The target is the C-terminal domain of an Activator of Hsp90 ATPase homologue 1/2-like protein from Bacteroidota. The site is a patch of helices and neighbouring loops, approached by a 73-residue minibinder.

Target sequence: MEQLRFDQFTKKIYIKAPLQKLYWCWATKAGIETWFLRKAVYTASDGDTRKPDDFIQSGDTYTWEWHNWDGQEKGTILQANGKDFLDFSFANDVCKVSVKLEEKERATLLTLKQYDMPTDEETKMNIYNGCSCGWTFWLANLKAYLEHGIVLNETEFDLTDIPQAGHVYVNM

Starting binder: GDDETEAKAERVYEESEDELQEELDDDGPDPDMNQVILFHTDEDGDEYVLVYERNPNDPDKFTLVSIRLLGRR

Three binder strands lie across the target's W24, with its K21 and Y145 to one side and its A30, T34, D53 and F55 nearby. Every structure here is computed, and every verdict is a prediction about the interface, untested by experiment. Each round makes replacements in the parent, the best design so far, and is judged against it.

## Round 1: E53W

What does a tryptophan do in place of the binder's E53, on strand 2? It is predicted to impair binding severely. The glutamate only grazes the target's P52, yet the variant has no dependable placement on the target. The large ring may be hard to accommodate, though so faint an original contact explains little.

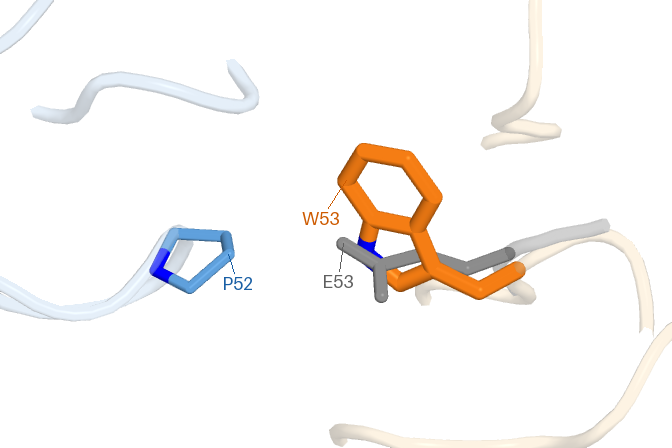
E53W laid onto the parent's pose near target P52, with the old side chain gray, the new one orange and target residues blue. Throughout, dashed lines are the polar contacts of just the one model drawn; the description keeps to bonds found in a majority of the models.

## Round 2: F39D, S66H, R68I

How does the binder fare with F39D on strand 1 plus S66H and R68I on strand 3? It is far less likely to bind, by the model, and no clear pose emerges. In the parent, F39 rests against the target's K21, W24 and Y145, while S66 and R68 meet its D53. The variant puts a charge in a largely nonpolar spot, enlarges the serine and gives up arginine's salt bridge. Any of these could be responsible.

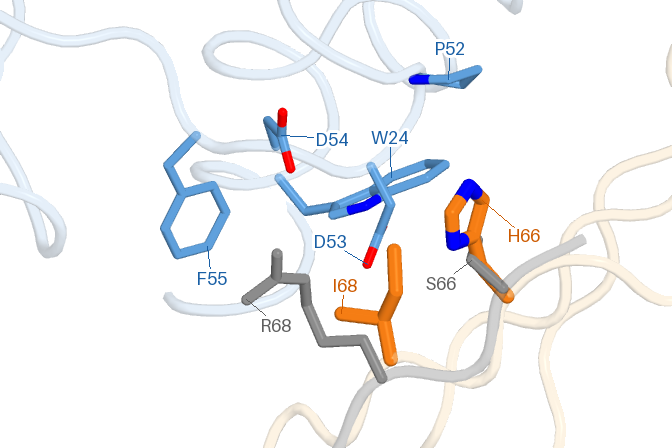
R68I and S66H laid onto the parent's pose, near target W24, P52, D53 and F55.

## Round 3: F39W

What about changing only the binder's F39, to tryptophan? This is expected to hurt, and the pose becomes uncertain. Tryptophan is still aromatic, but it is bigger and carries a polar NH. The space among the target's K21, W24 and Y145 seems to call for phenylalanine's particular shape.

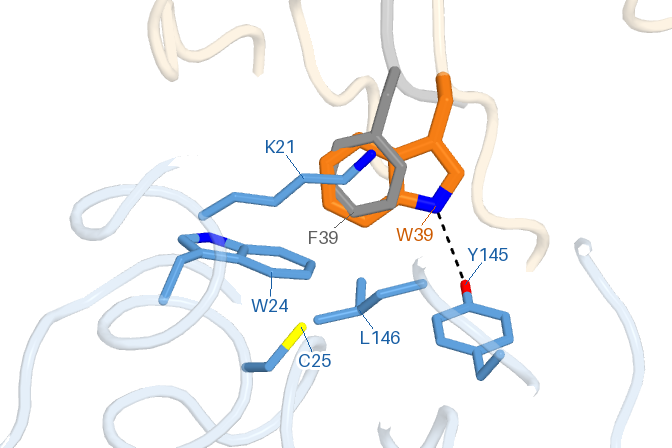
F39W beside target K21, W24, C25, Y145 and L146.

## Round 4: L70N

What follows from L70N, on the binder's third strand? It is expected to hurt badly, leaving no reliable pose. Leucine lies against the target's K21 and W24, where a lysine's carbon chain and an indole ring offer a greasy surface. Asparagine is similar in size, but its amide needs hydrogen-bond partners that this surface probably cannot supply.

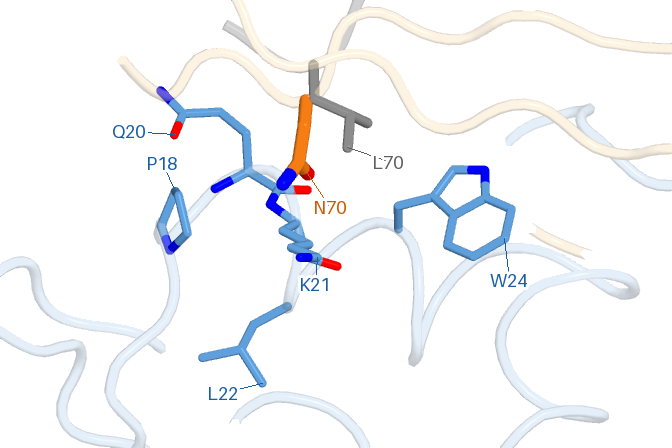
L70N laid onto the parent's pose, near target Q20, K21 and W24.

## Round 5: M33Q

Does M33Q, in a binder loop, make a difference? It is predicted to improve binding, and the variant becomes the parent. Neither methionine nor glutamine keeps steady contact with the target, so the interface offers no explanation. A polar side chain may simply suit this loop better.

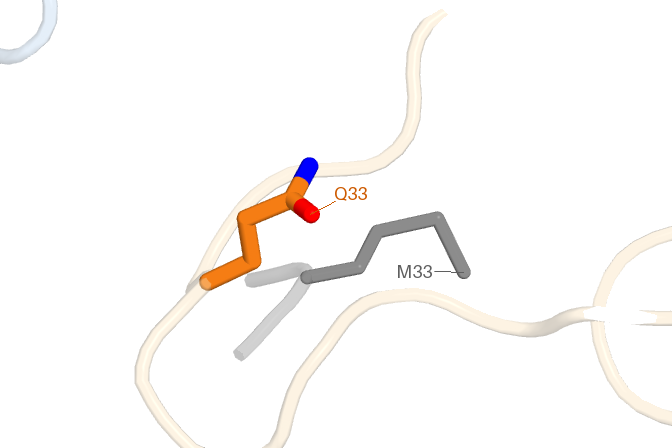
M33Q, with no target residue close enough to draw.

## Round 6: E47R, E53K

What happens when two glutamates on the binder's second strand turn positive, through E47R and E53K? Predicted binding falls sharply, and the model cannot place the binder with confidence. E47 forms a salt bridge with the target's K21, so an arginine there would swap attraction for repulsion. That is a plausible cause, but E53K removes the residue that brushes the target's P52 and may contribute too.

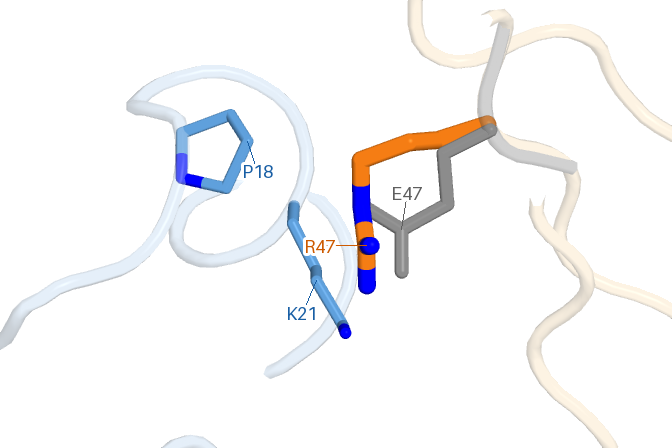
E47R laid onto the parent's pose, near target P18 and K21.

## Round 7: I37V

What comes of trimming one carbon from the binder's first strand with I37V? The design is far more likely to bind, by the model, and takes over as parent. Valine keeps isoleucine's contacts with the target's W24 and T34, and the gains appear around it. The binder's Q35 now hydrogen-bonds to the backbone of target A30, its F39 reaches target L146, and its V51 meets target W24.

Both residues are branched at the beta carbon and suit a strand. The smaller one apparently lets the sheet settle more snugly, so its neighbours can do more.

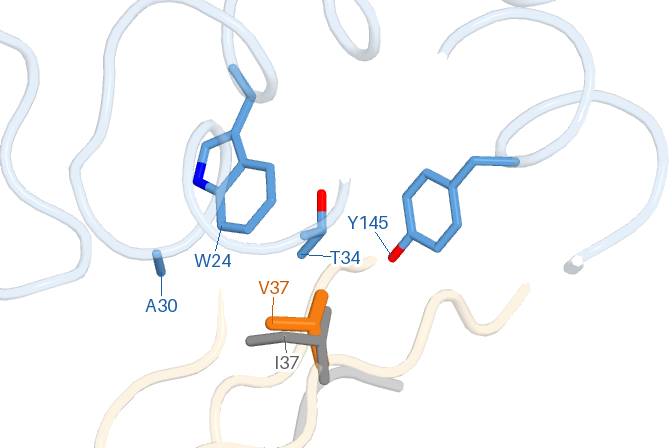
I37V among target W24, A30, T34 and Y145.

## Round 8: V49I, E53K, K61R

How do V49I and E53K on strand 2 work alongside K61R in a binder loop? Together they are predicted to impair binding greatly. I49 still touches the target's W24, but the pose shifts. The binder's F39 and L70 come away from W24, and its E47 no longer nestles against target K21. K53 loses the faint touch on target P52, and position 61 has no steady contact either way.

The extra carbon at 49 may prop the sheet away from the tryptophan. However, E53K is also part of round 6, so the blame cannot be assigned.

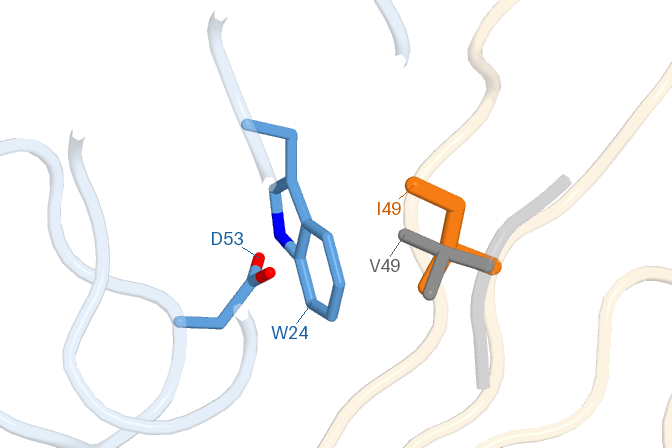
V49I beside target W24 and D53.

## Round 9: F39L, S66T

What is the effect of two conservative binder replacements, F39L and S66T? They are expected to hurt a great deal, and no trustworthy pose remains. Leucine is hydrophobic but lacks the flat ring that F39 sets against the target's K21, W24, Y145 and L146. Threonine adds a methyl group next to target D53. Either change of shape could spoil the fit.

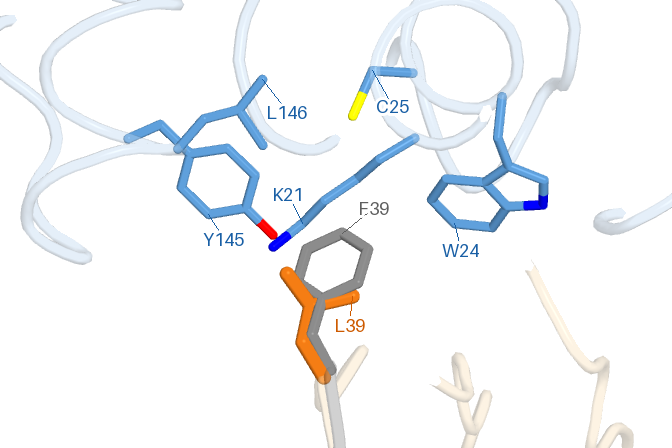
F39L laid onto the parent's pose, near target K21, W24, Y145 and L146.

## Round 10: S66D

And if the binder's S66 alone becomes aspartate? The variant is much less likely to bind, by the model, and has no settled pose. Serine sits against the target's D53, so the replacement would bring two negative charges together. Repulsion is a reasonable inference. Size may matter as well, since the histidine and threonine tried here are also larger, though both come with other replacements.

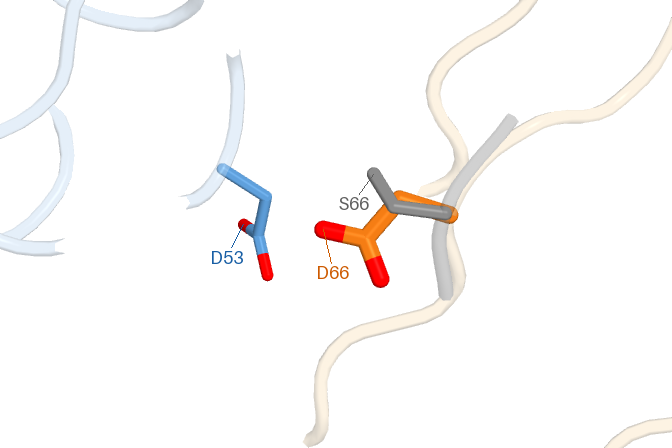
S66D laid onto the parent's pose, next to target D53.

## Round 11: Q35M, R72K

What do Q35M on the binder's first strand and R72K on its third bring? The pair is expected to help, and both are carried forward. Glutamine's hydrogen bond to the backbone of target A30 goes, but methionine stretches across the target's K29, A30, E33 and P52. The binder's V37 picks up target A30, while its F39 lets go of target L146. K72 just skims target P18, where arginine has no steady contact.

Methionine's flexible, nonpolar chain suits the carbon-rich parts of that patch, making it the likelier contributor, although neither replacement is tested alone.

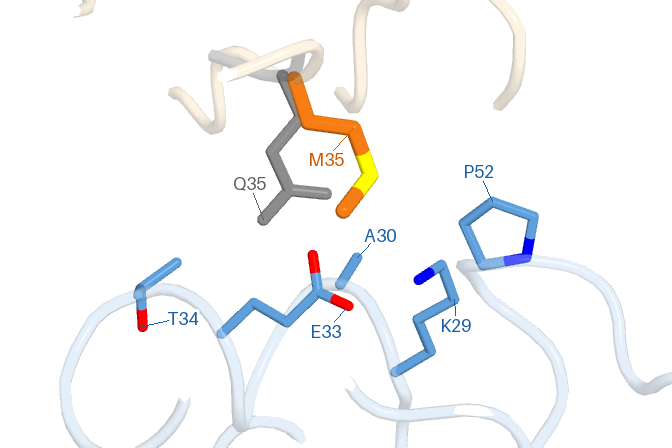
Q35M among target K29, A30, E33, T34 and P52.

## Round 12: R68Y

How does tyrosine do in place of the binder's R68? It is predicted to impair binding heavily, with no convincing pose. Arginine makes a salt bridge with the target's D53, hydrogen-bonds to that residue's backbone and lies against target F55. Tyrosine could plausibly lean on a ring, but like the isoleucine of round 2, it has no positive charge to offer the aspartate.

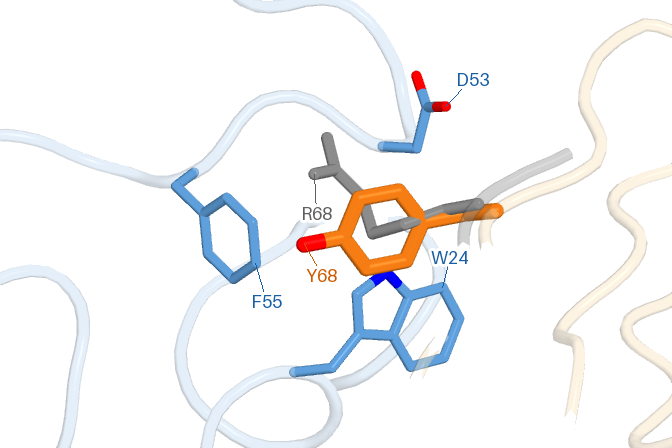
R68Y near target W24, D53 and F55.

## Round 13: N57A

Does N57A, in a binder loop, change anything? Predicted binding stays about the same, and the parent is retained. Neither asparagine nor alanine makes lasting contact with the target, which fits the lack of effect.

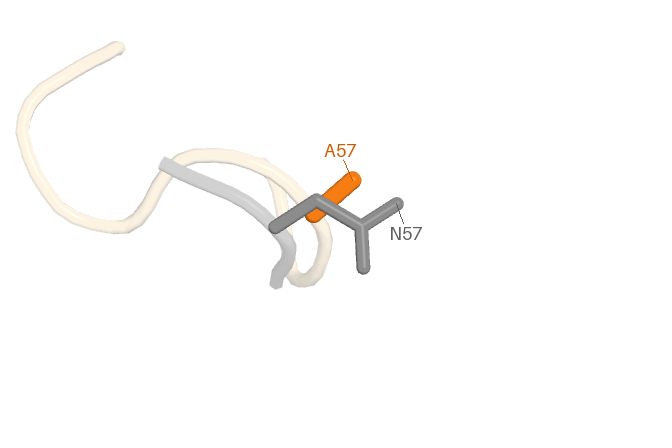
N57A, with no target residue within drawing range.

## Round 14: D30M, E53Q, L70I

What results from combining D30M in a binder loop with E53Q and L70I on the strands? The combination is expected to hurt. M30 loses aspartate's glancing contact with the target's T155, while Q53 grazes target P52 much as glutamate does. I70 keeps target K21 but no longer reaches W24.

Isoleucine branches closer to the backbone than leucine, so equal size and greasiness need not mean equal reach. That lost contact is the most visible suspect, though the other replacements may share the cost.

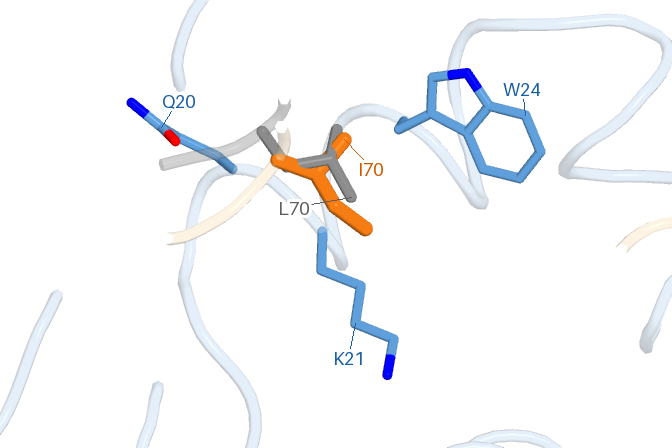
L70I beside target Q20, K21 and W24.

## Round 15: M35Q, V37A, L70A

What if the binder's M35 returns to glutamine while V37 and L70 both become alanine? Predicted binding drops steeply, and the pose is no longer well defined. Position 35 gives up the methionine that spans the target's K29, A30, E33 and P52, and both alanines strip carbon from around target W24. Glutamine is compatible with a clear pose in earlier parents, so the alanines look more suspect. Trimming, as in round 7, probably pays only while the side chain still reaches its partners.

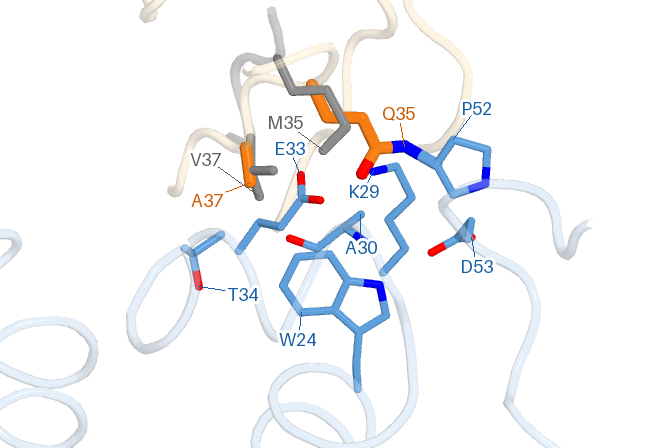
M35Q and V37A near target W24, K29, A30, E33, T34 and P52.

## Round 16: G1S

What does G1S do at the binder's N-terminus? It is expected to make little difference, so the parent stays. The first residue has no steady contact with the target as either glycine or serine.

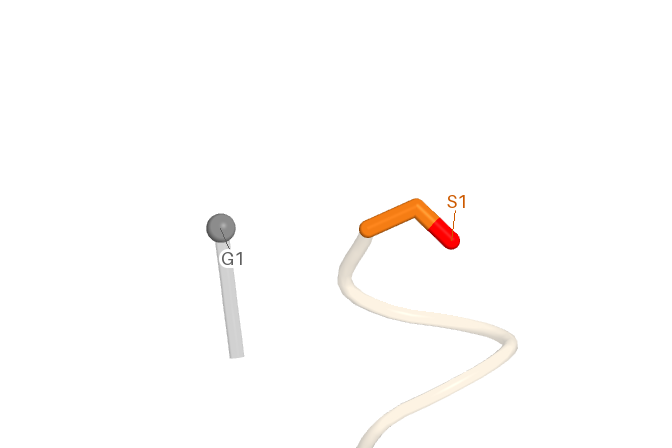
G1S, with the old binder laid onto the new pose and no target residue close enough to draw.

## Round 17: E19Q, D27G, N57A

How does the binder respond to E19Q in its helix plus D27G and N57A in its loops? The set is predicted to improve binding, and all three are kept. None of these positions holds a steady target contact before or after, so contacts do not account for the gain. N57A alone is neutral in round 13, which points to the other two or to the combination. Removing two negative charges, or loosening a loop with glycine, might act indirectly.

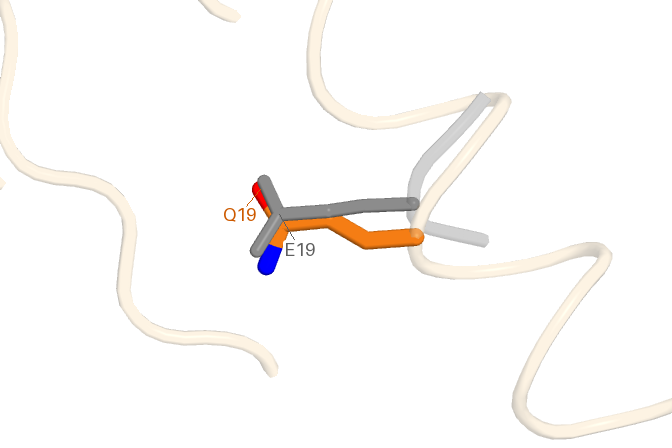
E19Q, with no target residue near enough to show.

## What this target wants

The best design comes from round 17 and carries E19Q, D27G, M33Q, Q35M, I37V, N57A and R72K. It has a confidently modelled interface and is far more likely to bind than the starting design, by the model.

Final binder: GDDETEAKAERVYEESEDQLQEELDDGGPDPDQNMVVLFHTDEDGDEYVLVYERNPADPDKFTLVSIRLLGKR

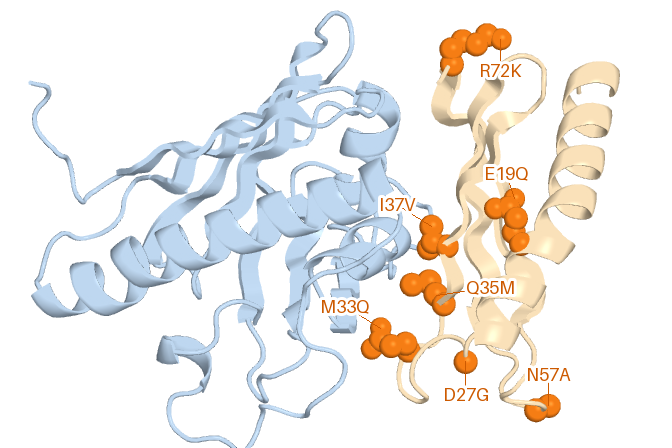
The final complex, with the target pale blue, the binder pale orange and side chains that differ from the start as orange spheres.

The predictions favor a closely fitted nonpolar face around the target's W24, built from the binder's V37, F39, V49, V51 and L70. Shape counts as much as greasiness: valine is preferred to isoleucine at 37, phenylalanine to tryptophan at 39, and leucine to the alternatives tried at 70. Methionine at 35 appears to extend this face over the target's K29, A30, E33 and P52.

At the edges, the predictions favor complementary charges, with the binder's E47 paired to target K21, and its R68 paired to target D53 and lying against F55. The binder's position 66, also beside D53, does best as a small, neutral serine.

The things to avoid, on these predictions, are polar groups or extra bulk against W24, stripping that face down to alanine, placing like charges opposite K21 or D53, and putting tryptophan at the binder's position 53, where every favored design keeps glutamate.